Student: How does a small helical binder cover a surface where aromatic and aliphatic side chains lie among polar and charged ones? The target is a Cryptosporidium protein containing an Mcm6 C-terminal winged-helix domain.

Target sequence: MRTTNINNNTEKRISWNKYIHFSINISYRLKQLESQWNQPQSDISLIEWYIGRFILTQEIDNKQKESLINDYLDILSKVITDGIIHIVDSYNDPIDNKEIRLLKSDRLFFPQVWDCCDKSI

Starting 66-residue minibinder: NIMNKAMAVFSTSKSKDELKRELKALLKEMEKEYKRLVAEGGDPDVIDMIAFLMDFSRAMIERLSQ

Modelled complex:
């Protein structure tokens, strides 16, 4: 289970810049792929695409990469909760038994997390 | 270019009122650029991205107006 257990970690605010940049680019990527292939995309594949395109300019070690993926999995869960994208299915990876969520684009609207985000960064 | 300007507007605004004003101005610029590219037969990927950003901007303006 890739838990997004937000165990009252309300003290750490998400950067609005980071949240909105991710939300827009992931949503557009999903719409492109849906129009080409009409297939949902796994959460991991989308995050790896995003990180490779916008974040990584140099190689990082596997531990750093895993930490970065986990950070964006947490952000992705908030994007799903805001209804910008939605889960259409899930399954467990047969190799490591981790949950993989299959995603499709959804409606475009103003994110509910605006009031909780740090707008200064 | 218009796409970089759009991302800056979405990501750096400090208040809902400021964001709404900037989005309305951005939307007018994007509508002009969209029409120009369609008329000139511009890159379809750029046209598609601008159309997406215009739809996103309209949705945000609508919500910020509530």
């Amino acid at each position: 289970m890739r838990t997004t257990n937000i165990n009252n970690n309300t003290e750490k605010r998400i950067s609005w810049n980071k949240y909105i940049h991710f939300s827009i680019n992931i949503s557009y990527r999903l719409k492109q792929l849906e129009s080409q292939w009409n297939q949902p995309q796994s959460d991991i594949s989308l995050i790896e695409w995003y990180i490779g395109r916008f974040i990584l300019t140099q190689e990082i070690d596997n531990k750093q990469k895993e930490s970065l993926i986990n950070d964006y999995l947490d952000i992705l869960s908030k994007v799903i909760t805001d209804g910008i994208i939605h889960i259409v299915d899930s399954y467990n990876d047969p190799i490591d038994n981790k949950e993989i969520r299959l995603l499709k684009s959804d409606r475009l609207f103003f994110p509910q997390v605006w009031d909780c985000c740090d707008k200064s960064i | 270019n218009i796409m970089n300007k759009a991302m800056a507007v979405f990501s750096t605004s400090k208040s809902k009122d400021e964001l709404k004003r900037e989005l309305k101005a951005l939307l007018k610029e994007m509508e002009k650029e969209y029409k120009r590219l369609v008329a000139e037969g511009g890159d379809p990927d750029v046209i598609d991205m601008i159309a997406f950003l215009m739809d996103f901007s309209r949705a945000m303006i609508e919500r910020l107006s509530q």

Tutor: It has to shield greasy surfaces from water while leaving polar groups a partner or access to solvent. All structures and changes in binding here are computed, not measured.

Student: What does E22G, in the binder's second helix, do?

Tutor: Predicted affinity increases, and this variant becomes the reference, the design that further mutations build on. Neither glutamate nor glycine keeps a steady hold on the target, and binder S11, F52 and L64 lose some packing, so the contacts don't explain the gain.

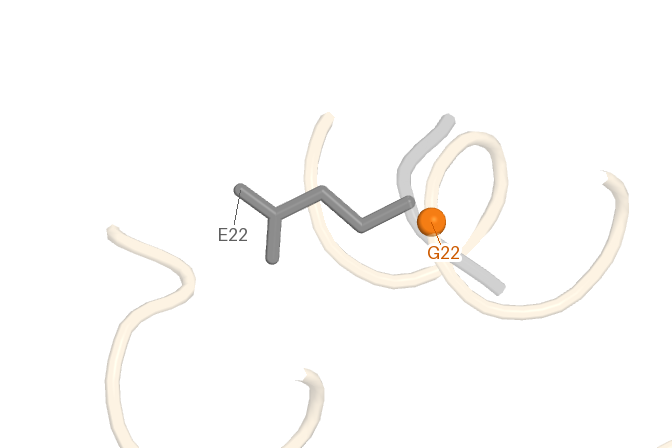
E22G, with the old side chain gray and the new orange; target residues, blue in close-ups, are too distant to appear. The close-ups each come from a single predicted structure, whose polar contacts are dashed; only those that persist from model to model count as bonds in the text.

Student: And F10R+S15I, in helix 1 and the following loop?

Tutor: Predicted binding is far weaker, and the binder cannot be placed reliably. Its F10 lies against target I20 and I24 and makes a backbone hydrogen bond to target W16. Arginine's charge may suit those isoleucines poorly, but the loop mutation could also be responsible.

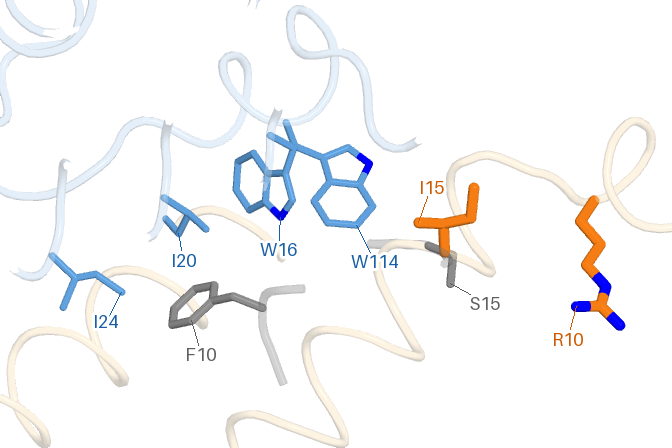
F10R+S15I with target W16, I20, I24 and W114.

Student: What about L53Y, in helix 3?

Tutor: It comes out behind in the prediction. Tyrosine rests on target I24, which leucine only grazes, but binder M3 loses its contact with that residue. The larger ring may simply displace a useful neighbor.

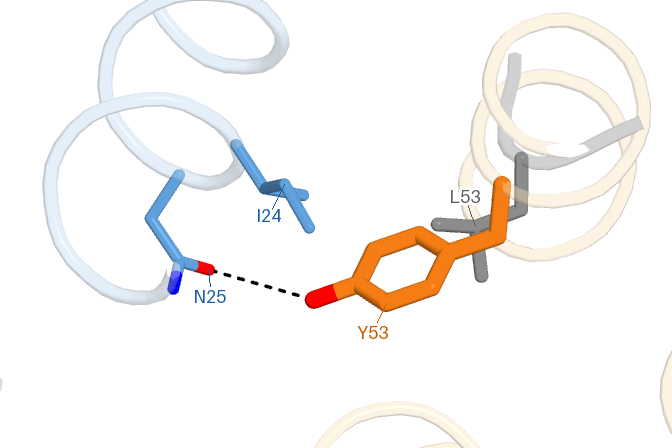
L53Y beside target I24 and N25.

Student: How does S15L+L19M, in the loop and helix 2, fare?

Tutor: It is expected to be a much weaker binder, with no dependable placement. In the reference, S15 skims target W114 and L19 sits against it. Extra loop bulk or a more flexible methionine could disturb that corner; the pair doesn't separate them.

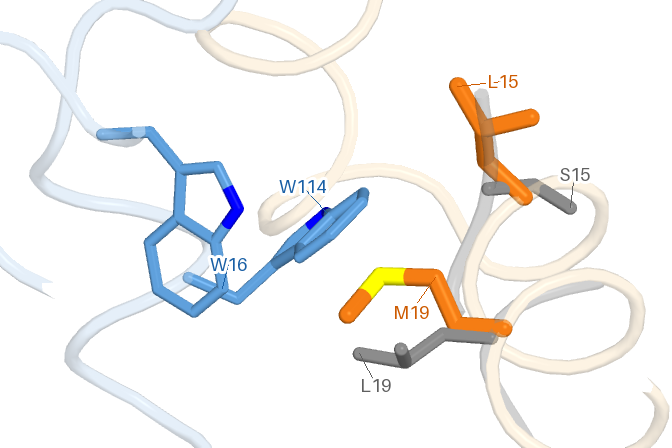
S15L+L19M with target W16 and W114.

Student: Suppose helix 3 takes M49F+F52D?

Tutor: Predicted affinity decreases sharply. Binder F49 extends methionine's contact with target Y28 to S27, K31 and L108, while D52 trades phenylalanine's contacts with target I24, S27, Y28 and K31 for L108 alone. The binder shifts, and its K16 loses a salt bridge to target D115. A ring at 49 apparently cannot make up for an acid at 52, though neither mutation is isolated.

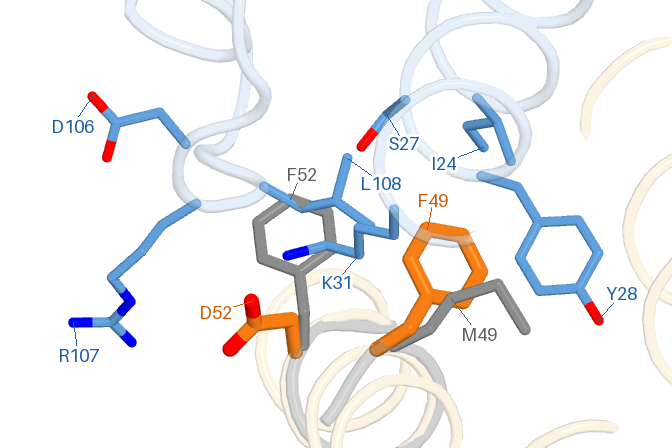
M49F+F52D with target residues including I24, Y28, K31 and L108.

Student: What happens with S13P, in the loop?

Tutor: It is predicted to strengthen binding and joins E22G in the reference. Serine hardly reaches target W114, whereas proline nestles against it, and binder F56 picks up target I84. Proline's nonpolar ring probably suits the tryptophan and may also stiffen the loop.

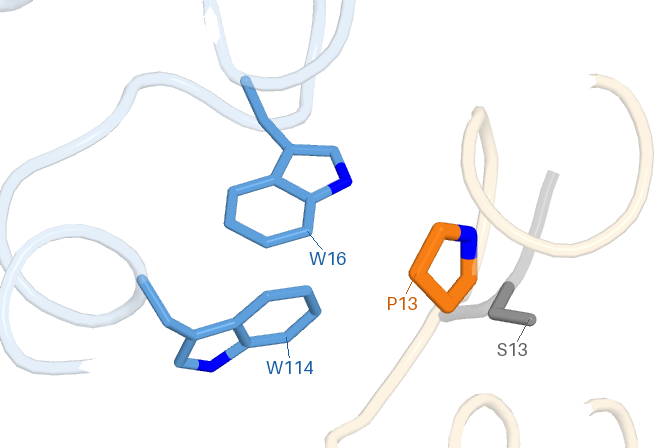
S13P with target W16 and W114.

Student: And F10M+K16E, across helices 1 and 2?

Tutor: Predicted binding is weaker. Methionine keeps phenylalanine's contacts. Glutamate retains lysine's packing on target W114 and adds a hydrogen bond there, but replaces the salt bridge to target D115 with neighboring negative charges. Repulsion is plausible, although losing the ring at binder position 10 may contribute.

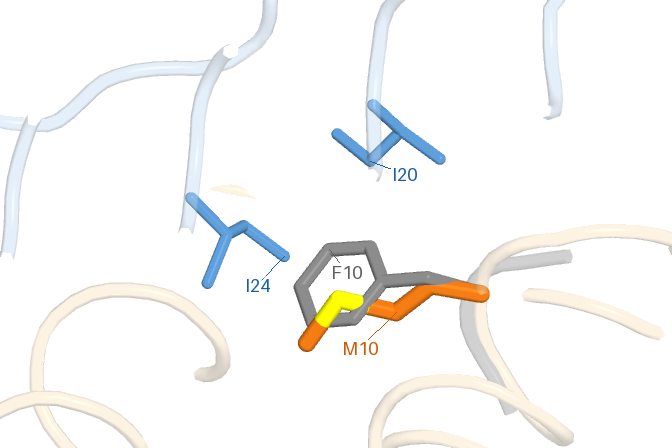
F10M with target I20 and I24.

Student: What does A59D do in helix 3?

Tutor: It is predicted to weaken binding. Alanine brushes target F109, aspartate brushes target R107 and L108, and binder F56 loses target I20 and I84. A carboxylate, which favors water, may unsettle this hydrophobic cluster.

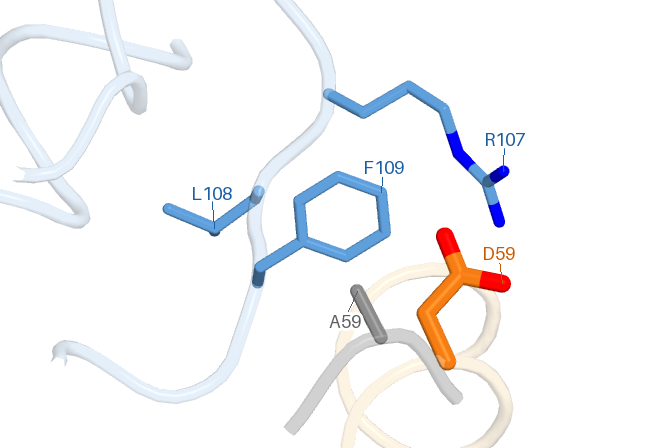
A59D near target R107, L108 and F109.

Student: How about F52W+F56Y, on the same helix?

Tutor: That variant falls far behind in the prediction, with no trustworthy binding arrangement. Binder F52 covers target S27, Y28 and K31, and F56 covers target I20, I24 and I84. Being aromatic seems insufficient: the larger indole, the added hydroxyl or both may fit badly.

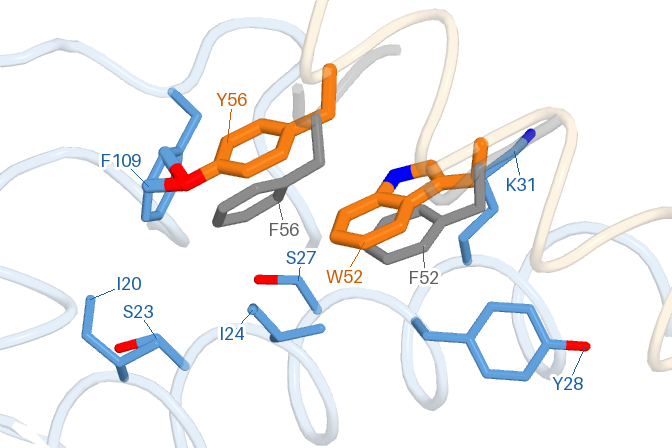
F52W+F56Y with target residues including I20, I24, Y28 and K31.

Student: And L53M+F56H, also in helix 3?

Tutor: Predicted affinity decreases greatly, and the placement is again uncertain. Binder L53 makes only glancing contact with target I24, so suspicion falls on the more polar histidine replacing F56 among the target's isoleucines. That fits the F56Y variant too, but both carry a second mutation.

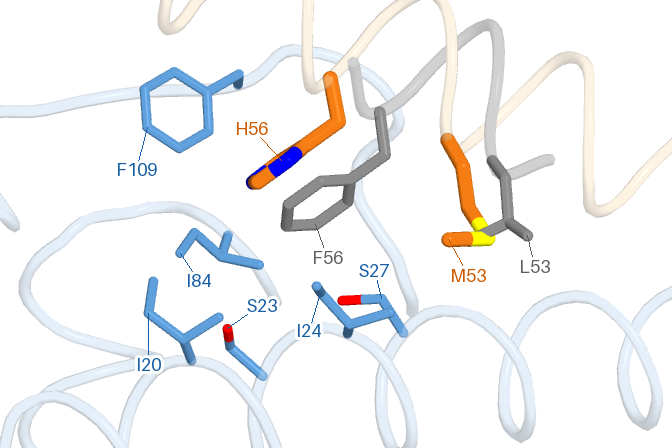
L53M+F56H with target residues including I20, I24 and I84.

Student: What does the loop mutation S15Y do alone?

Tutor: It is predicted to weaken binding severely, leaving no convincing complex. Serine's faint contact with target W114 doesn't explain so large an effect. Since the isoleucine and leucine variants also fare badly, the loop may need a small or polar residue here to hold its shape.

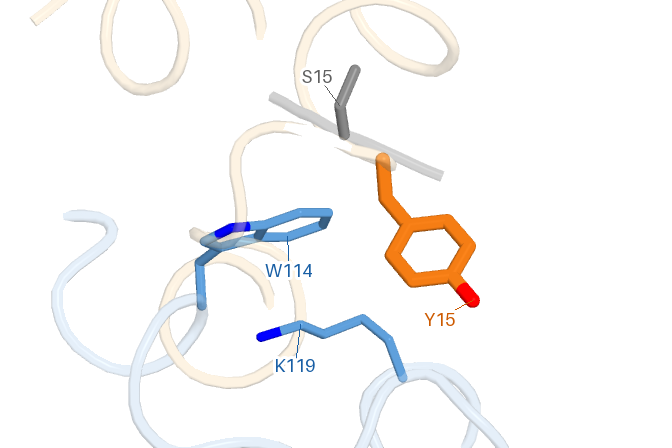
S15Y with target W114 and K119.

Student: What about D48Y, in helix 3?

Tutor: It is expected to be a weaker binder. Aspartate just reaches target Y28; tyrosine lies along target Y28, K31 and Q32 and hydrogen bonds to the K31 backbone. Yet binder F56 loses target I20 and I84, suggesting that the new contacts cost more valuable packing.

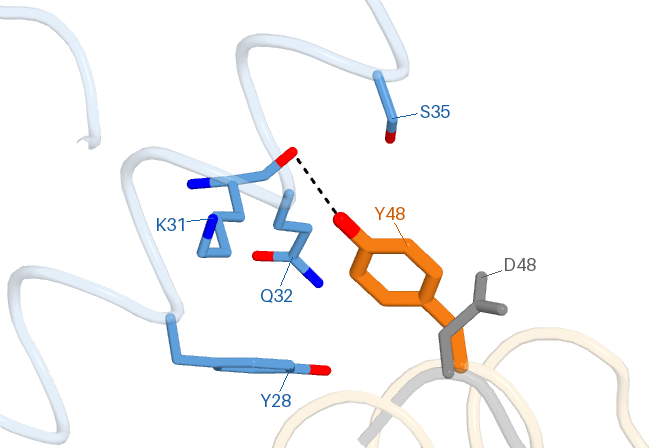
D48Y with target Y28, K31, Q32 and S35.

Student: And L19R, in helix 2?

Tutor: Predicted binding is much weaker. Leucine rests on target W114, but arginine meets target W16 instead, and the binder moves. Its P13 and K16 leave W114, and the salt bridge to target D115 breaks. A long, charged side chain seems ill suited to this aromatic corner.

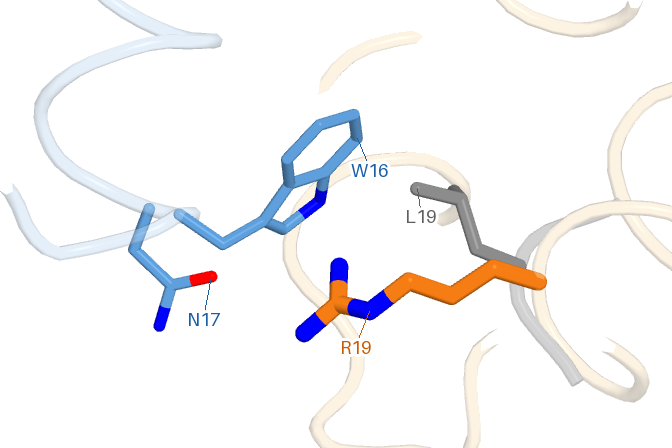
L19R with target W16 and N17.

Student: How does F10Y+S11M, in helix 1, compare?

Tutor: It comes out ahead in the prediction, and both mutations enter the reference. Tyrosine preserves the backbone hydrogen bond to target W16 and the packing on I20 and I24. Methionine settles against target N17 and H21, where serine scarcely meets N17. Binder L19 also gains target W16, and A59 gains target F110. Methionine's reach may help, but neither mutation can take sole credit.

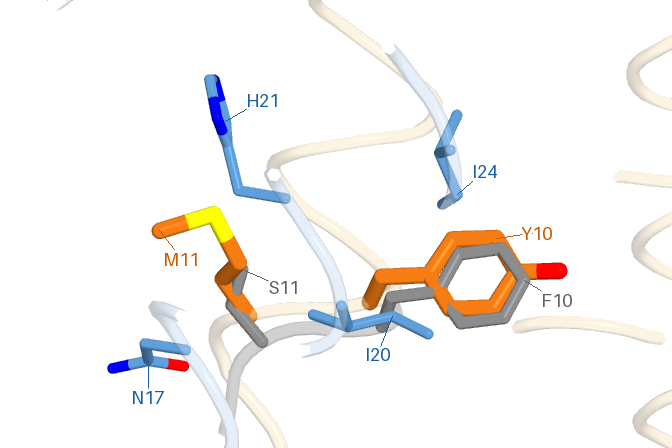
F10Y+S11M with target N17, I20, H21 and I24.

Student: What does K16P do at the start of helix 2?

Tutor: Predicted affinity is about unchanged, so the reference keeps lysine. Proline gives up both the packing on target W114 and the salt bridge to D115, so the contacts don't explain the tie. Proline is often tolerated where a helix begins, and the bridge may be worth little. If K16E does harm, repulsion seems likelier than the lost bridge.

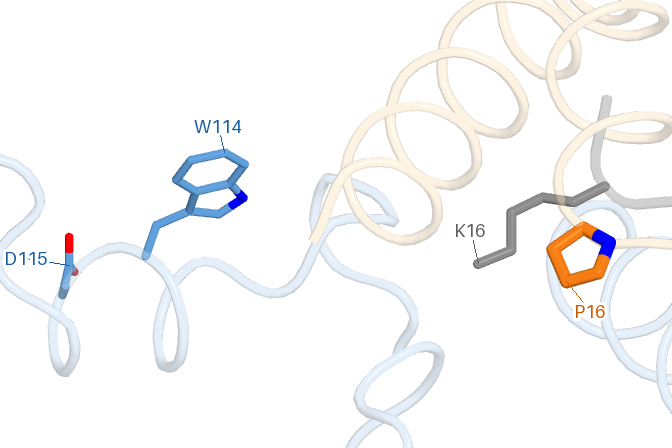
K16P with target W114 and D115.

Student: And R63K, in helix 3?

Tutor: It comes out roughly level in the prediction, and arginine stays. Both side chains lie against target F109 and F110, presumably offering similar long hydrocarbon stems with positive tips.

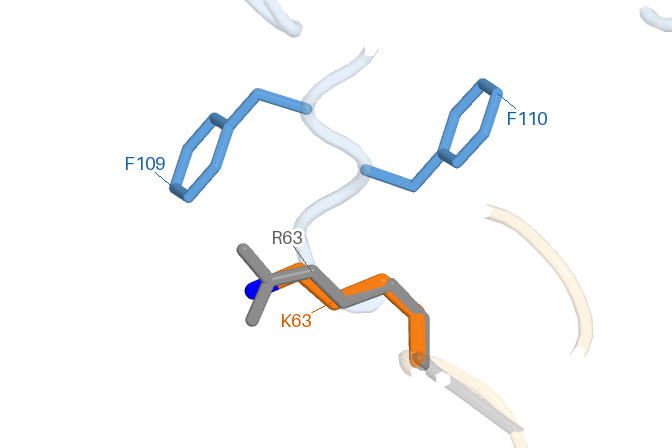
R63K with target F109 and F110.

Student: Which design is best overall?

Tutor: The one carrying F10Y+S11M+S13P+E22G, whose predicted binding is far stronger than the starting design's, with a confidently modelled interface.

Its sequence: NIMNKAMAVYMTPKSKDELKRGLKALLKEMEKEYKRLVAEGGDPDVIDMIAFLMDFSRAMIERLSQ

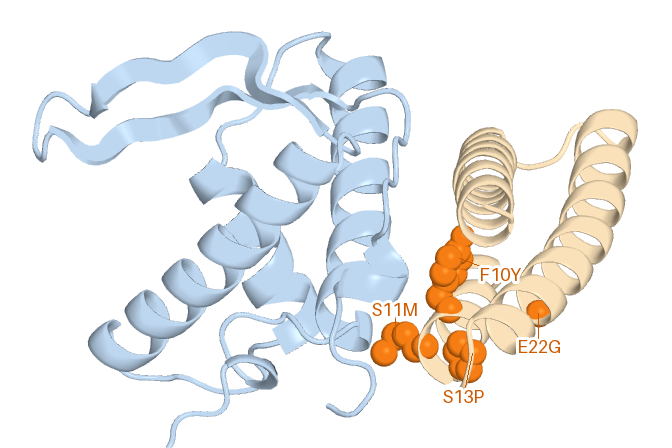
The final complex, target pale blue and binder pale orange, with the side chains changed by F10Y+S11M+S13P+E22G as orange spheres.

Student: So what does this target want from a binder?

Tutor: The predictions favor closely fitted, largely nonpolar coverage. Binder Y10 and F56 put rings on target I20 and I24, with binder M3 and M7 alongside. Binder M49 and F52 cover target Y28, and M11 reaches target N17 and H21. Target W114 is well served by binder P13 and L19, and target F110 by binder F56, A59, M60 and either arginine or lysine at 63. The predictions also favor keeping binder S15 and, for unclear reasons, glycine at 22, while the salt bridge from K16 appears dispensable.

They argue against bulk at binder position 15, arginine at 19, aspartate at 59, and tyrosines at 48 or 53 that add contacts at their neighbors' expense. Less certainly, because the mutations come in pairs, they discourage a positive charge at 10, an acid at 16 facing target D115, and replacing the phenylalanines at 52 and 56.